Mutating a minibinder against an HxlR family regulator

The target is a DNA-binding HxlR family transcriptional regulator from Streptomycetaceae.

Target sequence: MEEEELCPCRPLLDRLGDRWSALTLSLLGEGPAYFGELERRMSPVSRKVLTQTLRGLERDGLVLRTVEQSPVVRVSYALSELGASLTGPLLAIRRWTDRHQPSVDAARSAYDAARPSPGVTALRERAAAGRATSVA

Starting binder: SEEERIAEIARIVLEVARENGKKVTDSSARVLAEAAAEKGLSDEEVRAKLREGFAKAKAKGGLSLLDHLLDELQ

The two are predicted to dock like this:
């Protein structure tokens, strides 16, 4: 069964959760940009990853690619109307995260404290054994 | 009312964005306005913080303009 049959919105949601896609949309919210500008602003993104990111956003109809012919051939990217409509929702998620991150962190800490880590236990046991028979 | 205050601040956001030659969607302006209204900022405080965010965005790579504006207002 295809993922899209169960939840047709899933591929777009995965796109929005991708850090490079979200950052590209946010930066293009400032206005059109050339590839080199995006590459510099998104360092350390690789050219390959940025190219793949822009292709995916273009395929989803969120970004428009324009070839400018004069005086040299240059490619610029801009948000489509649809892509621009995502800048508010993305910012709202950022605001939610900023407001609630302490609560999320507290919940994660409580969860972690209730579940002993096998690795930490093993390290403590090795440290105790090492003190009594420190030969290595 | 709270809704009227949010609408007033959103208009200021759009105004300051235009002064800086930048586009901000209505939905983004509303998110920024909600943050400012929650903090109880006056019109002058909103304008000052927005202008500071625009200045930081001009000087920095990485973070988007909207990220800088939100950081200033919240």
């Amino acid at each position: 069964m295809e993922e899209e049959e169960l939840c047709p919105c899933r591929p777009l949601l995965d796109r929005l959760g991708d850090r490079w896609s979200a950052l590209t949309l946010s930066l293009l919210g400032e206005g059109p940009a050339y590839f080199g500008e995006l590459e510099r602003r998104m360092s350390p993104v690789s050219r390959k990853v940025l190219t793949q990111t822009l292709r995916g956003l273009e395929r989803d109809g969120l970004v428009l690619r324009t070839v400018e012919q004069s005086p040299v051939v240059r490619v610029s990217y801009a948000l489509s109307e649809l892509g621009a409509s995502l800048t508010g929702p993305l910012l709202a998620i950022r605001r939610w995260t900023d407001r609630h991150q302490p609560s999320v962190d507290a919940a994660r800490s409580a969860y972690d404290a209730a579940r002993p880590s096998p690795g930490v236990t093993a390290l403590r046991e090795r440290a105790a054994a090492g003190r009594a028979t420190s030969v290595a | 009312s709270e809704e009227e205050r949010i609408a007033e601040i959103a208009r200021i956001v759009l105004e300051v964005a235009r002064e800086n030659g930048k586009k901000v969607t209505d939905s983004s302006a509303r998110v920024l306005a909600e943050a400012a209204a929650e903090k109880g900022l006056s019109d002058e405080e909103v304008r000052a913080k927005l202008r500071e965010g625009f200045a930081k965005a001009k000087a920095k790579g990485g973070l988007s303009l909207l990220d800088h504006l939100l950081d200033e207002l919240q």

All structures and binding effects here are computed rather than measured, and they may be mistaken.

What happens with the binder loop mutations L63->M and Q74->Y? The pair is predicted to be deleterious. Position 63 loses its backbone hydrogen bond to target R41, while Y74 trades a hydrogen bond with target D98 for one with R95 and lies against the target's R95 and R99. Either mutation could be responsible, and the starting design remains the current lead.

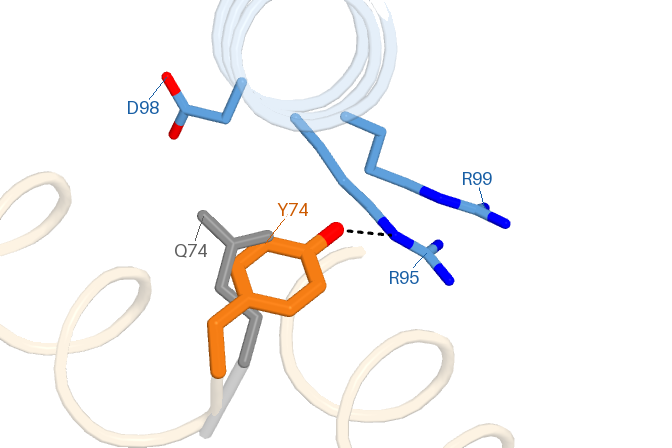
Q74->Y beside target R95, D98 and R99, with the old side chain gray, the new one orange and target residues blue. Each close-up shows one of several predicted models, with close polar atoms joined by dashes; the discussion ignores those that don't recur across predictions.

How does S28->E in helix 2 fare? The prediction is strongly deleterious. The serine hydrogen-bonds to target T87 and the backbone of target G88, whereas the glutamate variant cannot be placed reliably. A long, charged side chain probably fits poorly so close to the target helix.

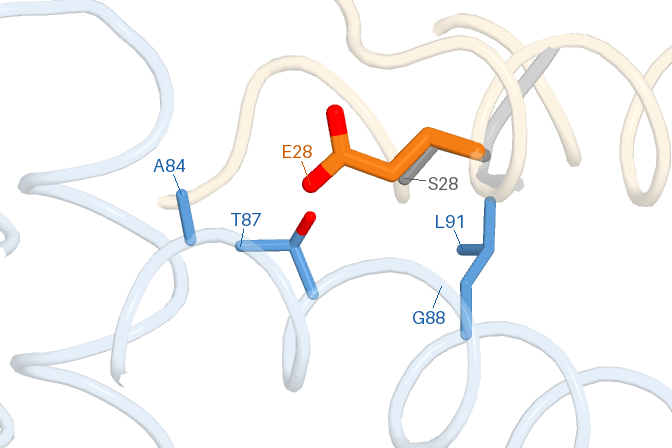
S28->E, overlaid on the earlier design's pose, with target A84, T87, G88 and L91.

And S28->Q at the same site? It is predicted to be deleterious. Glutamine still hydrogen-bonds to target T87 and rests against it, but loses the bond to target G88. Since glutamine is uncharged, length itself seems to matter.

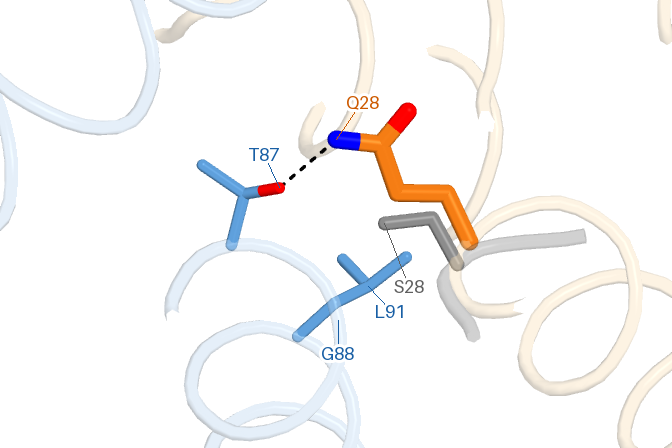
S28->Q with target T87, G88 and L91.

What does V31->M do in helix 2? A strongly deleterious effect is predicted. Valine nestles against target L91, A92 and R95, and with methionine no dependable binding arrangement emerges. Both are hydrophobic, so the likely problem is space.

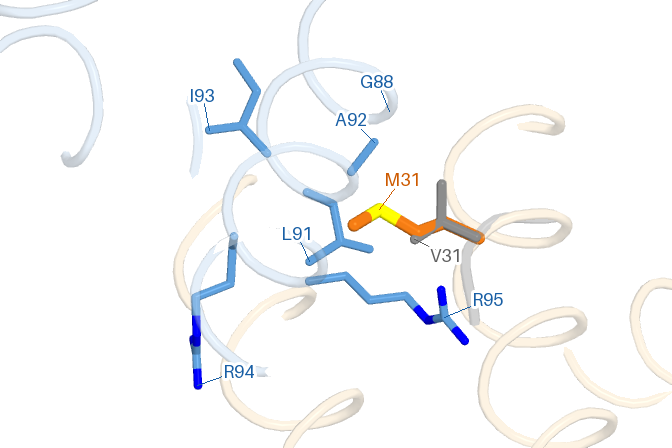
V31->M, overlaid on the earlier design's pose, with target G88, L91, A92 and R95.

What about D71->E in helix 4? This mutation is predicted to be beneficial and gives the new lead. Aspartate forms a salt bridge with target R94 but also sits near the negative target D98, while glutamate holds no lasting contact here. Relief of that repulsion may outweigh the lost bridge. Elsewhere, binder S27 gains hydrogen bonds to target T87 and the A84 backbone, though it also does so in the unfavorable first round.

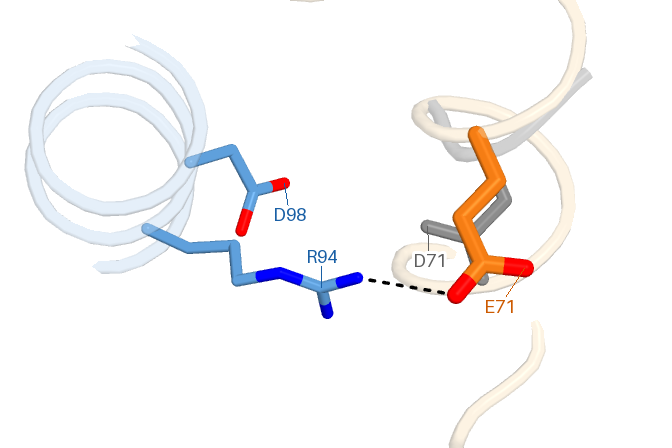
D71->E with target R94 and D98.

How does the current lead respond to K23->Q in a loop and A35->T in helix 2? Together they are predicted to be beneficial, and both are carried forward. Q23 settles against target E30, which lysine only grazes. T35 keeps alanine's contact with target R95 and adds a hydrogen bond, as its hydroxyl allows. That arginine also gains a bond to the backbone of binder V31 and switches its salt bridge from binder E38 to E34. Neither mutation can be credited alone.

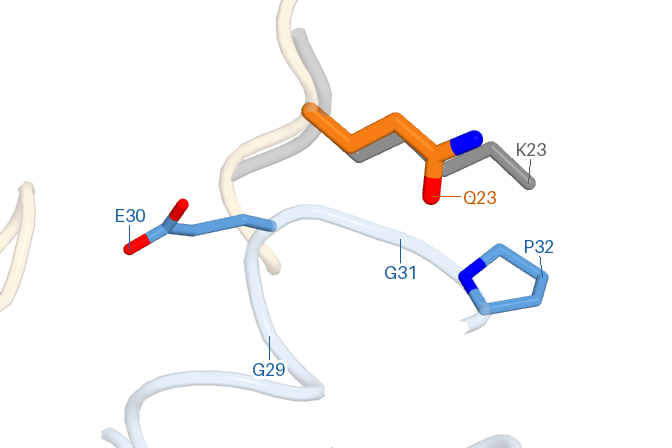
K23->Q with target G29, E30, G31 and P32.

What follows from L70->F in helix 4? It is expected to be strongly deleterious. Phenylalanine covers target L91, R94 and R95 as leucine does, and also reaches D98. However, binder V31 and T35 lose their hydrogen bonds to target R95, suggesting that the bulky ring disturbs the network around this arginine.

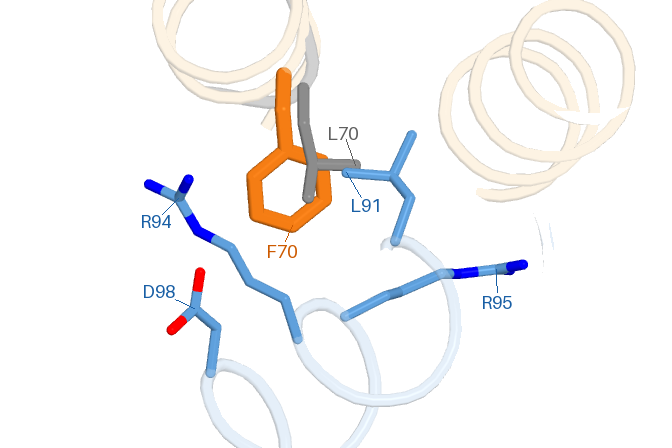
L70->F with target L91, R94, R95 and D98.

Back in helix 2, what is the effect of S28->Y? The computed effect is strongly deleterious. Serine hydrogen-bonds to target T87 in the current lead, while the tyrosine variant's placement is uncertain. As with glutamate and glutamine, the side chain is probably too large.

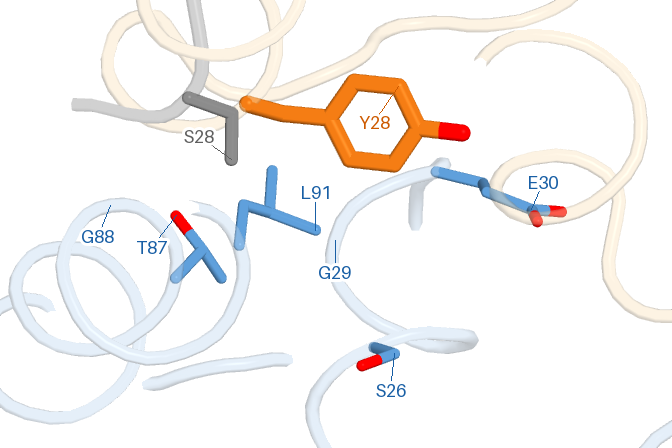
S28->Y with target S26, G29, E30, T87, G88 and L91.

How does the loop mutation T25->S turn out? It is predicted to be deleterious. Serine keeps the contact with target A84 and the hydrogen bond to target T87, even adding a bond to the A84 backbone, so its own contacts do not explain the result. Losing the methyl group may shift the fit, since binder S27 lets go of target T87 and binder T35 rests less closely on target R95.

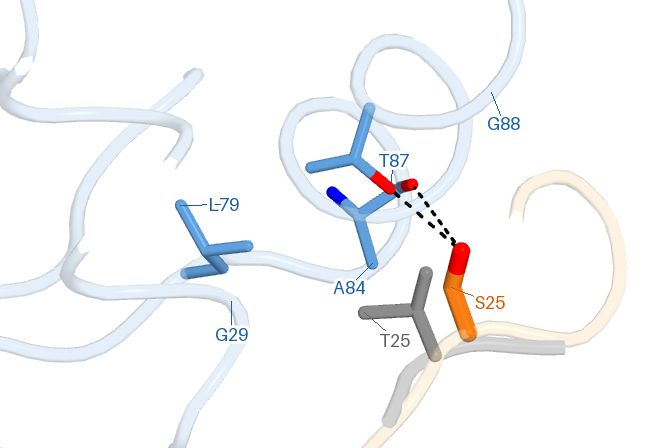
T25->S with target G29, L79, A84, T87 and G88.

What if helix 2 carries S27->D? Here the prediction is strongly deleterious. Serine lies against target S85 and hydrogen-bonds to the target's T87 and its backbone at A84 and G88. Aspartate merely brushes G88. A carboxylate cannot donate hydrogen bonds as a hydroxyl can, which may explain the loss.

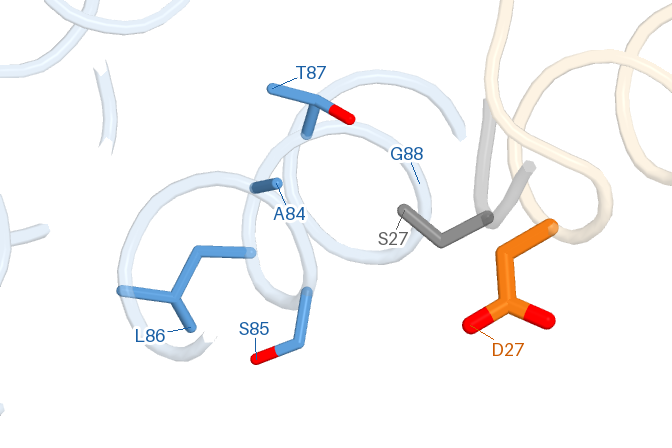
S27->D with target A84, S85, L86, T87 and G88.

What comes of pairing Q23->R in the loop with E38->F in helix 2? The combination is predicted to be strongly deleterious. R23 keeps contact with target E30 and extends to G31, but F38 gives up the salt bridge to target R99 and finds no stable partner. The lost charge pair is a plausible cause, although the two mutations are not separated.

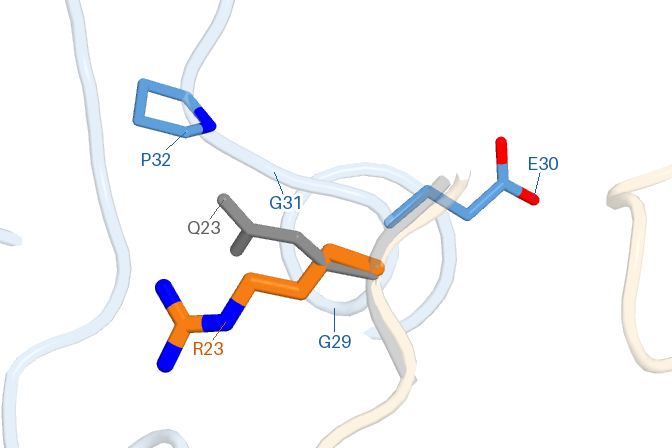
Q23->R with target G29, E30, G31 and P32.

And T25->S combined with L65->F in helix 4? A strongly deleterious result is expected. S25 retains its bond to target T87 but leaves target A84. F65, like leucine, touches target E30 and bonds to it through the binder backbone, while binder Q23 loses contact with E30. Because T25->S alone costs less, the ring probably adds to the harm, perhaps by crowding.

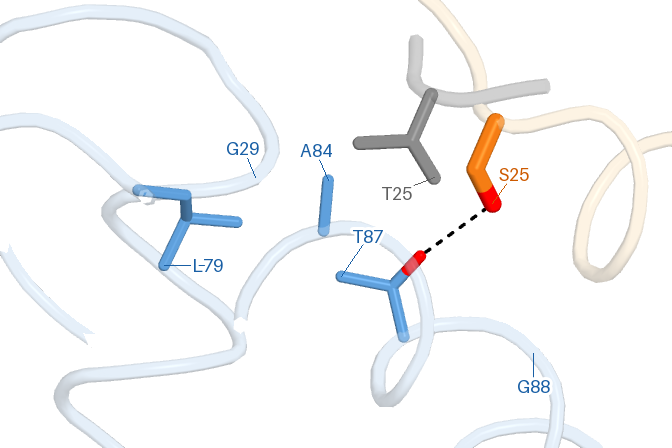
T25->S with target G29, L79, A84, T87 and G88.

What do the loop mutations Q23->L and L63->R bring? They are predicted to be neutral, so the current lead stands. L23 leans on target E30 as glutamine does. L63 only skims target R41 and R94, and its replacement puts a positive charge near R94. Both sites may be tolerant, or their effects may cancel.

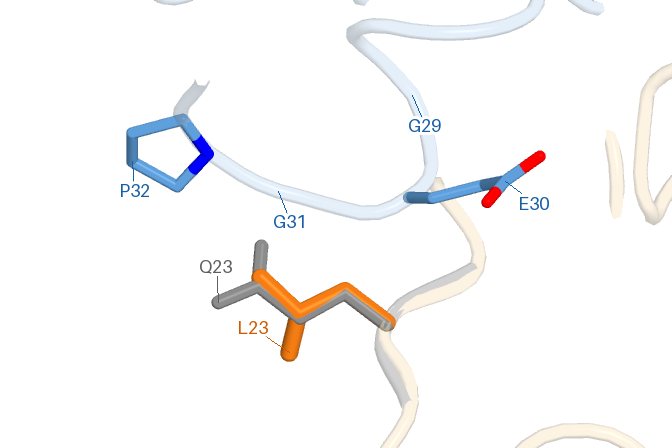
Q23->L with target G29, E30, G31 and P32.

How does T35->D in helix 2 compare? It is predicted to be strongly deleterious. Aspartate replaces threonine's hydrogen bond to target R95 with salt bridges to target R95 and R99. These look favorable and do not account for the outcome. One possibility is the cost of another negative charge beside binder E34 and E38.

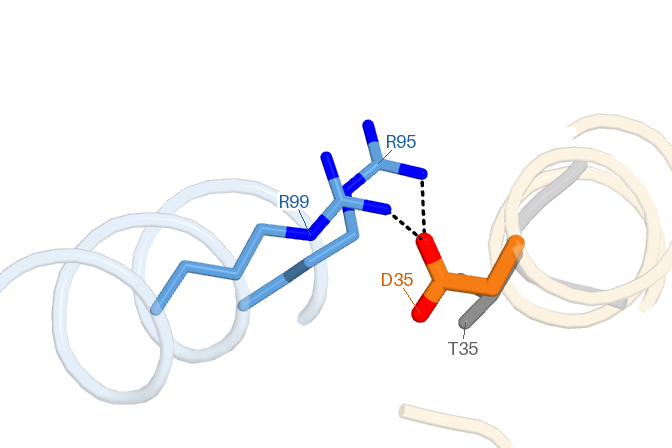
T35->D with target R95 and R99.

What happens with S27->T in the same helix? The modelled effect is deleterious. Threonine makes the same contacts as serine with target A84, S85, T87 and G88, so they offer no explanation. Its extra methyl group may be awkward so near the target backbone.

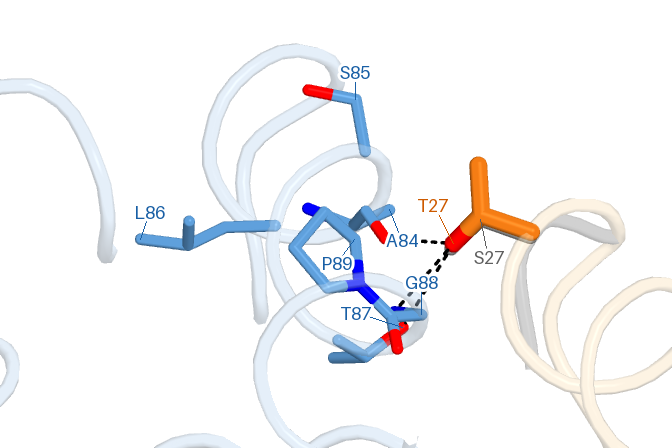
S27->T with target A84, S85, T87, G88 and P89.

What about V31->W, further along that helix? This is predicted to be strongly deleterious. Valine fits against target G88, L91 and A92, with its backbone bonded to target R95. Tryptophan, like methionine, yields no trustworthy model of the complex, again suggesting little spare room.

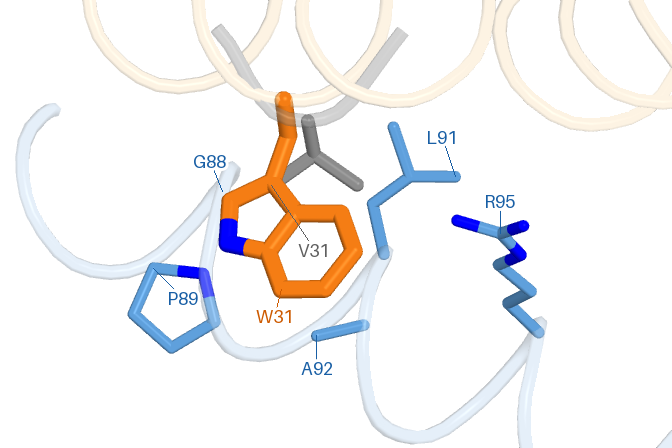
V31->W with target G88, P89, L91, A92 and R95.

How does L66->A in helix 4 fare? It is predicted to be beneficial and is kept. Alanine still touches target L91, while binder T25 gains contact with target G29 and binder S64 with target S26. Binder S27 exchanges its bonds to target A84 and T87 for one to the S85 backbone. The smaller side chain may let neighboring parts of the binder settle closer.

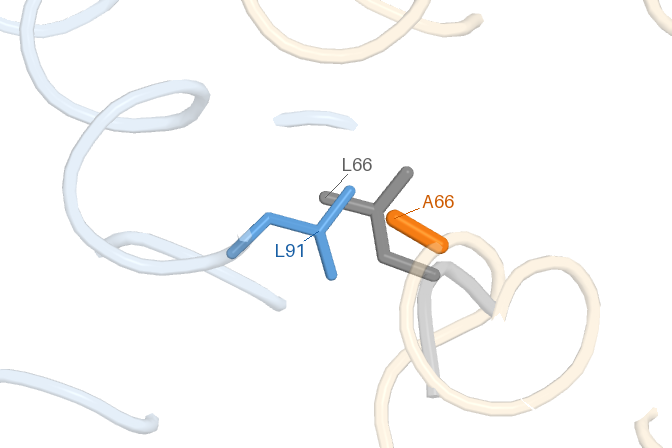
L66->A with target L91.

The best design overall carries K23->Q, A35->T, L66->A and D71->E, and is predicted to be a large improvement on the start.

Final binder: SEEERIAEIARIVLEVARENGKQVTDSSARVLAETAAEKGLSDEEVRAKLREGFAKAKAKGGLSLADHLLEELQ

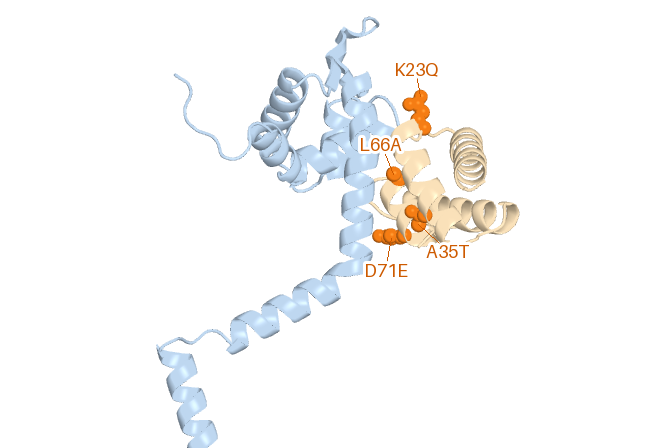
The final complex, with the target pale blue, the binder pale orange and the side chains that differ from the start as orange spheres.

What does this target want from a binder? The predictions favor compact side chains against the target helix from A84 to A92: threonine at binder position 25, serines at 27 and 28 for close hydrogen bonds, and valine at 31. Target L91 is the hydrophobic center, surrounded by binder V31, L32, A66 and L70, with alanine preferred to leucine at 66.

Around that center, the favored design meets the target's arginines with polar and acidic partners. Binder E34 and T35 engage R95, E38 pairs with R99, and D67 pairs with R94, joined by E71 in the final model. Binder Q23 and L65 hold target E30, and binder Q74 bonds to target D98.

The predictions disfavor extra bulk at binder positions 27, 28, 31 and 70, and probably 65. They also disfavor trimming 25 to serine and placing aspartate at 27, 35 or 71, even where it forms a salt bridge.